# Shaping a minibinder against a thioesterase domain-containing protein

The target is a thioesterase domain-containing protein from Pseudomonadota.

Target sequence: MDKAERLQLFQMWFSDTIPHNKALGLQVIDARRGFASMRLEWRDELVGNPETGVLAGGPLTAMLDGCCGMAVATMLKEPMPFATLDLRIDYAKPATPGKAVIAEAECYRITSSVAFTRAFAHHGDAKDPIAAAAGTFMLGTKGQVTQAQSIGAETKI

Starting minibinder: MSRYAREFERLERRYLELAEQGDPKGVVRIAQQMSALVARAERDGDPDAARFRARFGDLLARYLMQ

Co-folded model of the target and the binder:
């Protein structure tokens, strides 16, 4: 399967599993074992500050979460549910109005139950990021999503 | 069985045949048709649309993860 065919299938799968990301226009531009990259074109609808044209934080958060999740998916040998356990984002600077955003994510460790990721959002140079993210994903969770942990059977203390 | 269910089963069979044959161009082409069919079933309120969506996602995931 060539790269273009692989990316088309990953794009369809991503849009199928996370419909909100289709509405944002997130495009898969690379997907390899433990790595994913996505592109988000700048659009007026995504602006958080209309005076400056700076993108809202929500689109960037969704992009980073989706890209990290795809990096995790590329590590799996069979379909299984997984959910974001934690995602921390450091917003280093505002996105430049009019420029596309590139996200690059790596799954750098995976166990039977947890995957660990890091990602950067940037305008072409990952050493000059708009945002940096660190995420963890719970594997094998049937329909569960990340929740604030409480004391009890499902608590992380 | 609805008209969407019959067509979905036909496309699913074709998808699986092409995947087994190792024809990724054919798989992409059929996957595009399945995506469009599922979207139409959803817009028309077909009672099986959610089932089609779930099965299509599973087919994509299994092909990508092999």

Every structure and outcome described here is a computed prediction, and none comes from a measurement.

## Helix 3 and the target's helical face

What happens when the binder's helix 3 takes two tryptophans, L60W + A61W? Predicted affinity decreases sharply from the starting design. Originally, L60 rests on the target's M12 and W13, while A61 lies against its W13 and P79. With both enlarged, the binder has no reliable modelled position on the target. Two bulky rings may be more than this space can hold, though either one could be responsible.

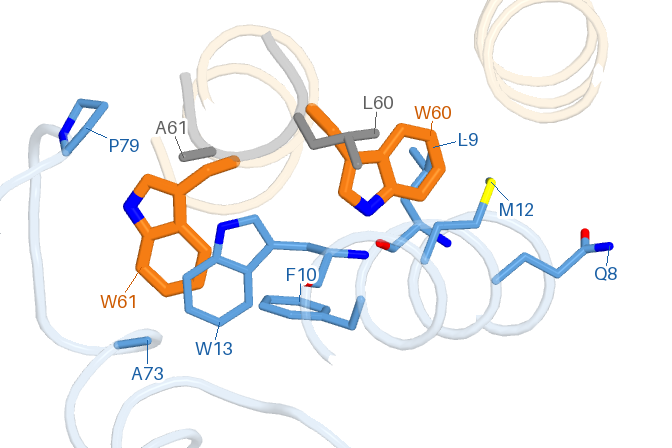
L60W + A61W overlaid on the earlier pose near target M12, W13 and P79, with old side chains in gray, new ones in orange and target residues in blue. In every panel, a dashed line is a polar contact in that particular model; only those that persist from model to model count as bonds in the text.

How does the same helix respond to F56N + L60M? The result is a decrease in predicted affinity. F56 leans on the target's D16, and asparagine turns that contact into a hydrogen bond. The flexible M60 keeps the target's M12 and W13 and also reaches L9 and D16, while binder V28 loses target L9. The added contacts apparently do not make up for the packing that the original side chains supply.

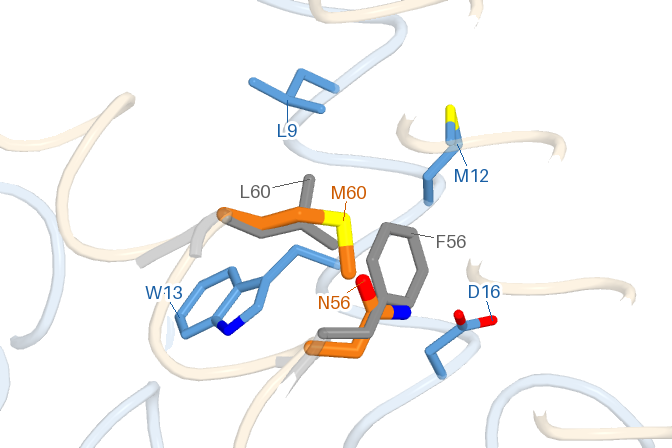
F56N + L60M beside target L9, M12, W13 and D16.

## Helix 2 and the end of helix 3

What about A31E + M65Y, one substitution in each of these helices? Predicted affinity decreases steeply. In the starting design, A31 on helix 2 sits against the target's M12, and M65 on helix 3 covers the target loop residues L76, E78 and P79. The new design cannot be placed with confidence. Pressing a charged glutamate against a greasy methionine is a plausible cost, but the tyrosine may contribute too.

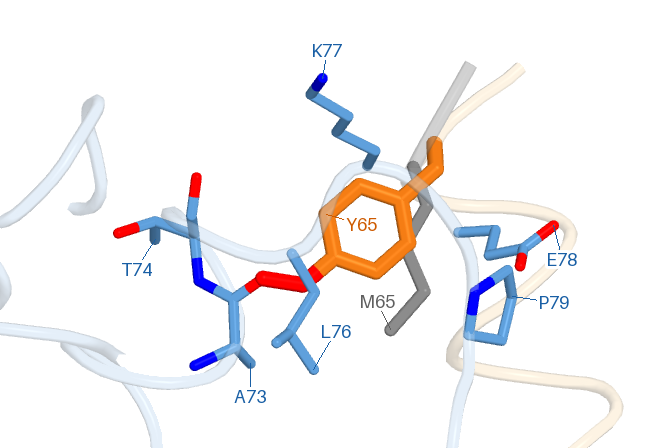
M65Y with target A73, T74 and the loop from L76 to P79.

Does K25F + F56D + M65A suit the target? It brings a large decrease in predicted affinity, and no dependable pose emerges. Chemistry suggests a problem with each substitution. K25F removes a positive charge beside the target's E5, F56D puts a negative charge next to its acidic D16, and M65A cuts away most of the side chain that reaches its loop.

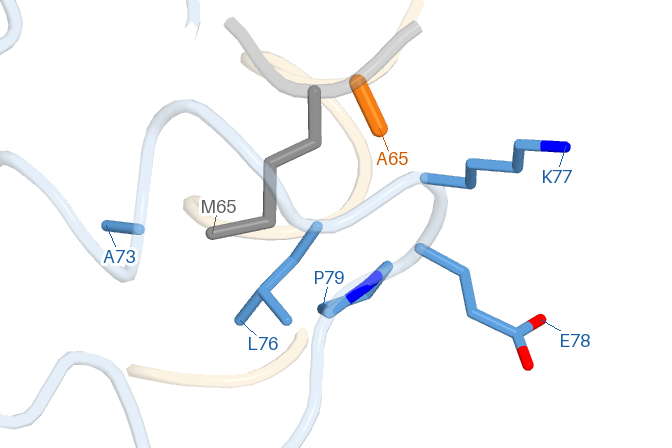
M65A with target A73, L76, E78 and P79.

What if the charges along helix 3 are rearranged with R53K + R62E + L64R? Predicted affinity decreases greatly. Beforehand, R53 forms a salt bridge with the target's D16, R62 touches its P79, and L64 nestles among its L9, F10 and W13. The new contacts are too uncertain to describe. Arginine is probably a poor match for that hydrophobic cluster, and E62 may be repelled by the target's nearby E78.

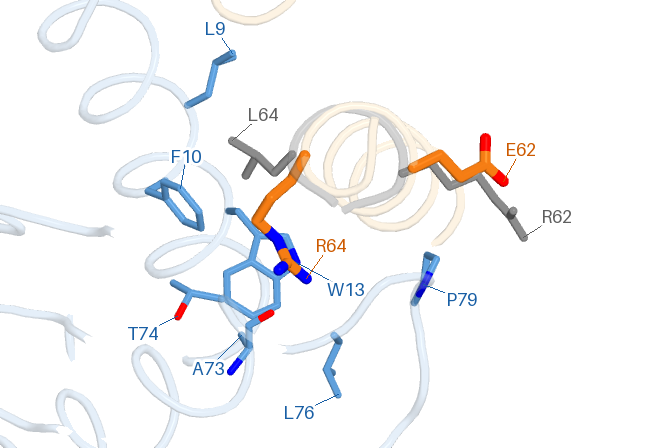
R62E + L64R overlaid on the earlier pose, with target L9, F10, W13 and P79.

How does V28A + D58Y fare, with one side chain shrinking and another growing? Here predicted affinity decreases. V28 on helix 2 fits against the target's E5, Q8 and L9, whereas alanine only grazes Q8, L9 and M12. On helix 3, tyrosine turns the faint contact between D58 and target P79 into proper packing. The likely reading is that the loss on helix 2 outweighs anything the ring adds.

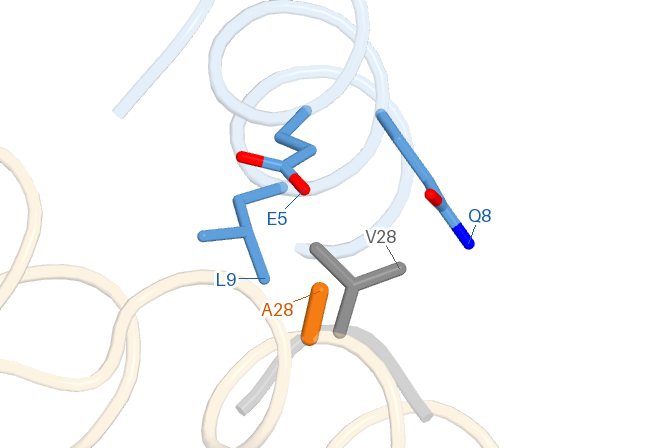
V28A facing target E5, Q8 and L9.

## Around the target's W13

What does L60F + L64R do? It causes a large decrease in predicted affinity. The binder's two leucines lie a helical turn apart and share the target's W13, with L60 also covering M12 and L64 covering L9 and F10. Without them, no convincing arrangement of the complex appears. Burying the arginine's charge is again a suspect, although the rigid phenylalanine could also fit poorly.

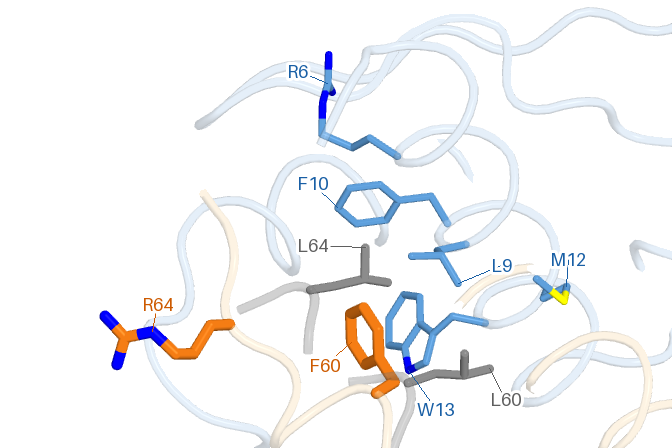
L60F + L64R overlaid on the earlier pose, with target L9, F10, M12 and W13.

Where does K25R + A54R + A61Y lead? Predicted affinity decreases. R25 makes a salt bridge with the target's E5, and position 54 has no steady partner before or after. Y61 keeps alanine's contacts with target W13 and P79, adds A73, L76 and E78, and hydrogen bonds to the backbone of A73 and L76. However, binder L64 loses target W13, V28 loses target Q8, and M65 shifts from target L76 toward F10 and T74. The large ring may win its contacts at its neighbours' expense.

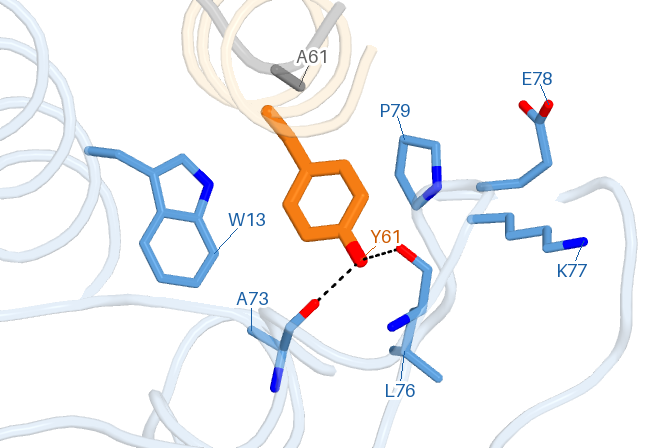
A61Y among target W13, A73, L76, E78 and P79.

What is the effect of Q32Y + L64G? The decrease in predicted affinity is severe. Q32 on helix 2 originally lies against the target's M12, and L64 against its L9, F10 and W13. Glycine has no side chain to cover that patch and tends to loosen helices, which could explain why this design finds no clear pose. The tyrosine's share cannot be separated out.

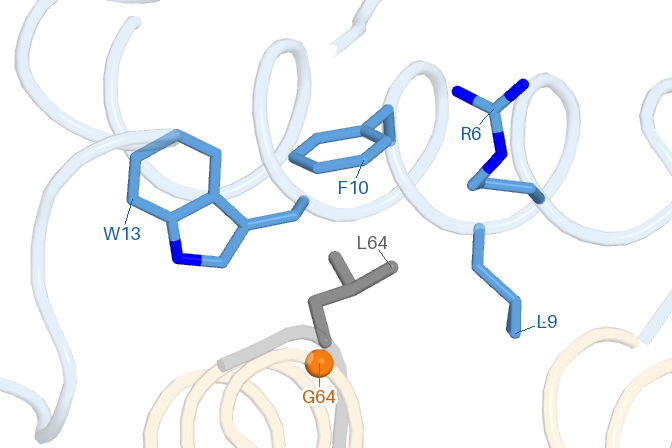
L64G overlaid on the earlier pose, with target R6, L9, F10 and W13.

How do two polar side chains, G57N + L60D, behave in the middle of helix 3? Predicted affinity decreases sharply, and the binder's placement becomes uncertain. G57 only brushes the target's W13 and D16, and may leave little room for asparagine. L60D replaces hydrophobic contact with the target's M12 and W13 with a negative charge close to D16, which is likely to be costly.

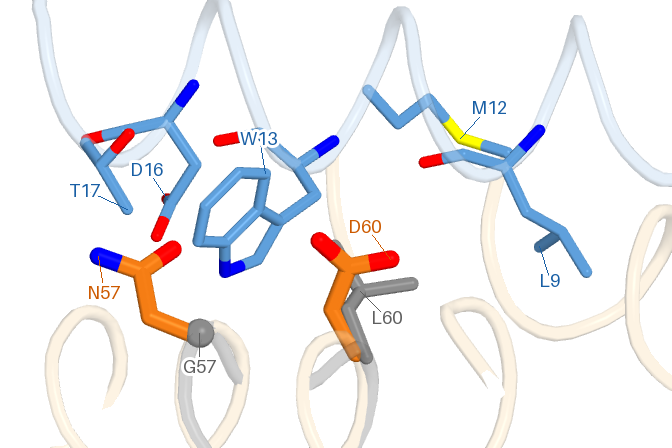
G57N + L60D overlaid on the earlier pose, with target M12, W13, D16 and T17.

## The target's A73 to P79 stretch and its surroundings

What comes of pairing two substitutions seen earlier, K25R + M65Y? Predicted affinity decreases, so the starting sequence remains the best design so far. R25 again forms a salt bridge with the target's E5. Y65 retains methionine's contacts with target L76, E78 and P79 and adds a hydrogen bond to the backbone of A73. Meanwhile, binder R53 and F56 pick up target T17, and R53 loses its salt bridge to D16. That loss may offset the new bonds.

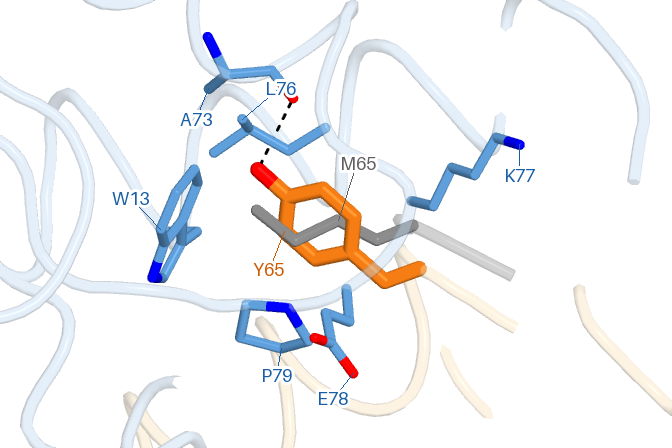
M65Y beside target W13, A73, L76, E78 and P79.

And D48M + R51A + A61H, all on helix 3? Predicted affinity increases greatly, making this the best design so far, and all three substitutions carry forward. H61 keeps alanine's contacts with the target's W13 and P79, adds L76, and hydrogen bonds to the L76 backbone. Nearby, binder R62 gains a salt bridge to target E78, and D58 settles onto target P79. Binder M65 leaves the target's L76 and E78 for F10, and K25 eases away from target E5.

Positions 48 and 51 have no steady target contact in either design, so histidine is the most visible explanation, though it is never tested alone. Smaller than tyrosine or tryptophan, it may reach the loop with less crowding.

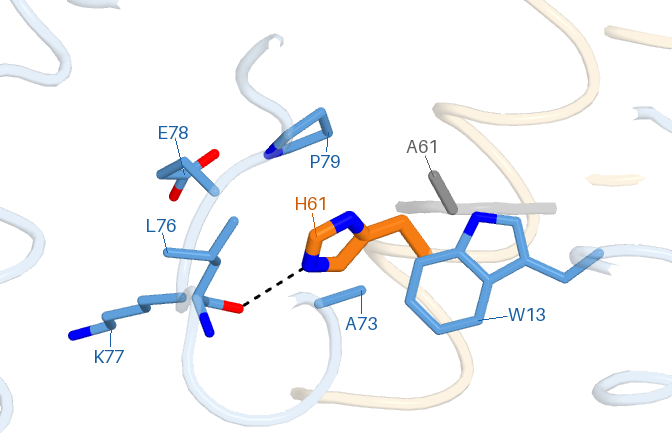
A61H among target W13, A73, L76, E78 and P79.

On this new background, what does K25L + A31Q + L64T do? Predicted affinity decreases steeply, with no trustworthy pose to inspect. K25 by now hardly meets the target's E5, so the other two substitutions are likelier causes. Glutamine adds polar bulk where A31 meets the target's M12, and threonine is shorter, more polar and less suited to a helix than the leucine facing the target's L9 and F10.

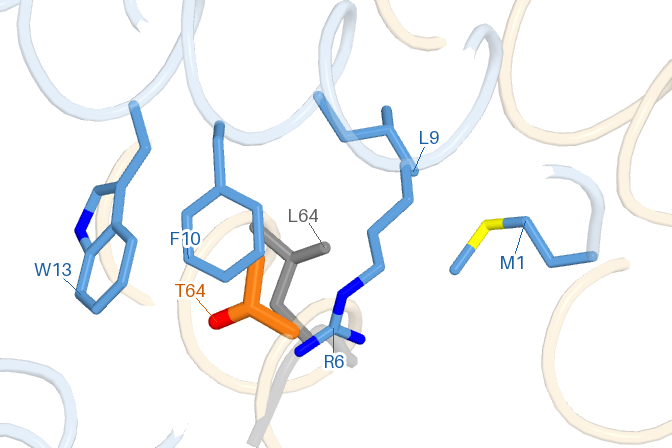
L64T overlaid on the earlier pose, with target R6, L9, F10 and W13.

How does D58V + M65N compare with the best design so far? It shows a large decrease in predicted affinity. Valine rests on the target's P79, as aspartate does. M65 at this stage lies against the target's F10, W13, R33 and T74, with a backbone hydrogen bond to R33, while the shorter asparagine only skims that area. Binder R62 also loses target P79. In this design, the lost packing seems to go uncompensated.

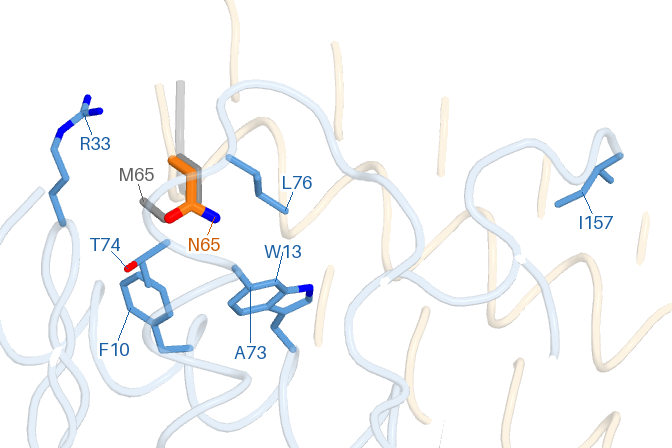
M65N with target F10, W13, R33, A73 and T74.

What if the valine has a different partner, as in F52I + D58V? Predicted affinity increases, and both substitutions join the best design so far. Position 52 makes no lasting target contact as either residue, and position 58 touches the target's P79 either way, so the contacts do not explain the gain. Valine may suit the nonpolar proline ring better than aspartate, or isoleucine may adjust the binder's own packing.

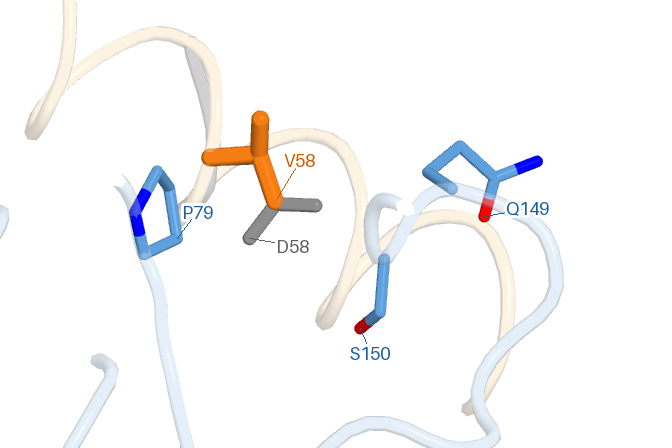
D58V with the two designs overlaid, near target P79, Q149 and S150.

With those in place, what does A50D + M65N bring? An increase in predicted affinity follows, and both are kept in the best design so far. Position 50 has no steady target contact before or after. N65 gives up methionine's broad packing, but holds on to the target's T74 and hydrogen bonds to the backbone of A73. Binder S35 now meets target D16, while R53 trades its salt bridge there for target T17 and P19, and H61 loses target W13.

This design differs from the earlier D58V + M65N design only by F52I and A50D. Residues away from the contact surface thus appear to influence how the asparagine sits.

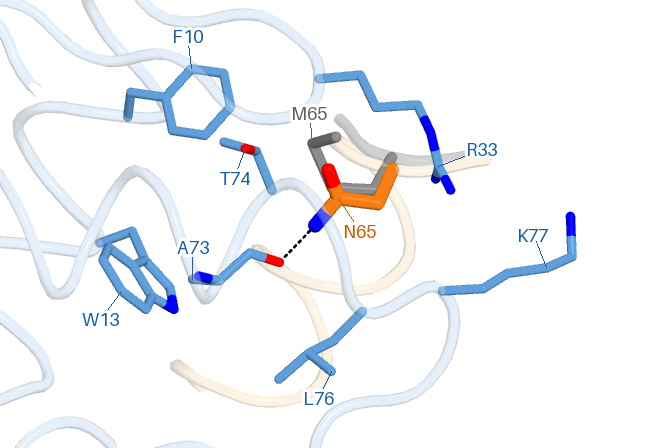
M65N with target F10, W13, A73, T74 and L76.

## The target's N-terminal end

What happens with F8W + P24I, on helices 1 and 2? Predicted affinity decreases. F8 only glances off the target's I157, and tryptophan finds no stable partner. I24 touches the target's M1 and E5, just as proline does. Elsewhere, binder L64 loses its packing against target R6, and H61 gains target E78. These shifts explain little, and the cost may lie in the binder's own fold.

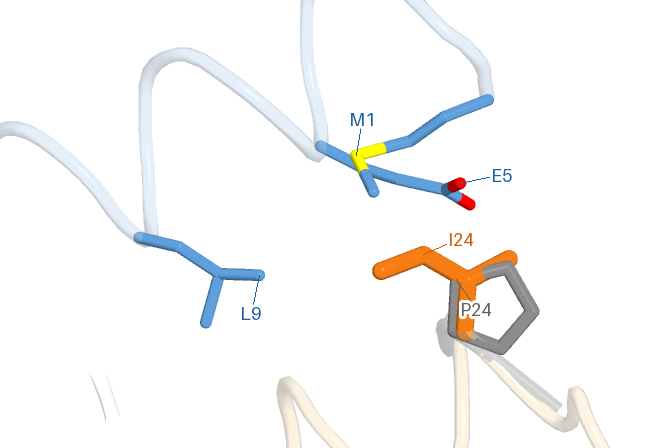
P24I next to target M1, E5 and L9.

How does L60F + L64A, which moves bulk from one helical turn to another, turn out? Predicted affinity decreases by a wide margin. F60 keeps the target's W13 and reaches L9, F10 and F14, but leaves M12. A64 retains a backbone hydrogen bond to target R6, yet of leucine's packing partners R6, L9 and F10, only L9 remains. Binder S35 also loses its hydrogen bond to target D16, and R53 loses target P19. Redistributing the bulk seems to disturb the fit well beyond these two positions.

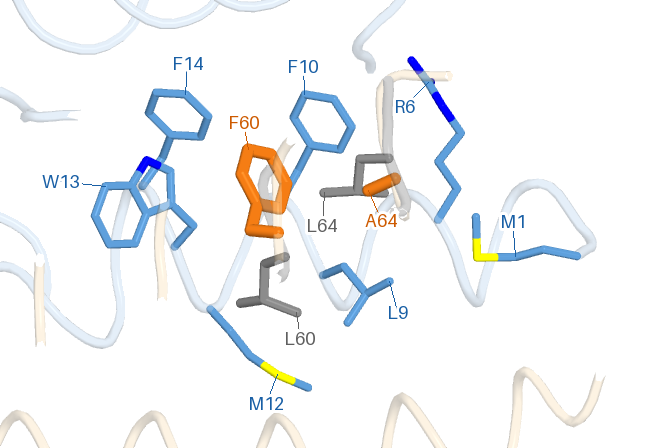
L60F + L64A with target R6, L9, F10, M12, W13 and F14.

## The whole interface

The best design overall carries D48M + A50D + R51A + F52I + D58V + A61H + M65N. Its predicted affinity is far higher than that of the starting design, and its interface is modelled with confidence.

Final sequence: MSRYAREFERLERRYLELAEQGDPKGVVRIAQQMSALVARAERDGDPMADAIRARFGVLLHRYLNQ

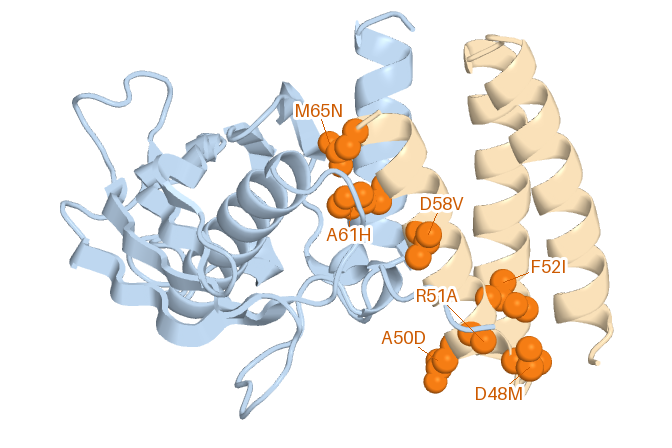
The final complex, with the target in pale blue, the binder in pale orange and the side chains that differ from the start as orange spheres.

The predictions favor a binder that covers the target's L9, F10, M12 and W13 with medium-sized hydrophobic side chains, above all leucines at 60 and 64. Every design that changes either has lower predicted affinity, as does every design that alters the compact P24, V28 or A31 on helix 2. Since substitutions always arrive in groups, these preferences are inferred from patterns.

Along the target's A73 to P79 stretch, the predictions favor modestly sized side chains that can hydrogen bond to the backbone: histidine at binder position 61 and, alongside D50 and I52, asparagine at 65. Binder V58 supplies a nonpolar surface for target P79, R62 a positive charge for target E78, and S35 a hydrogen bond for target D16.

They disfavor charge at binder positions 60 and 64, small residues at 64, acidic residues facing the target's M12 or D16, and tyrosine or tryptophan beside its loop. Extra contacts alone are a poor guide, because several designs add them and still lose predicted affinity.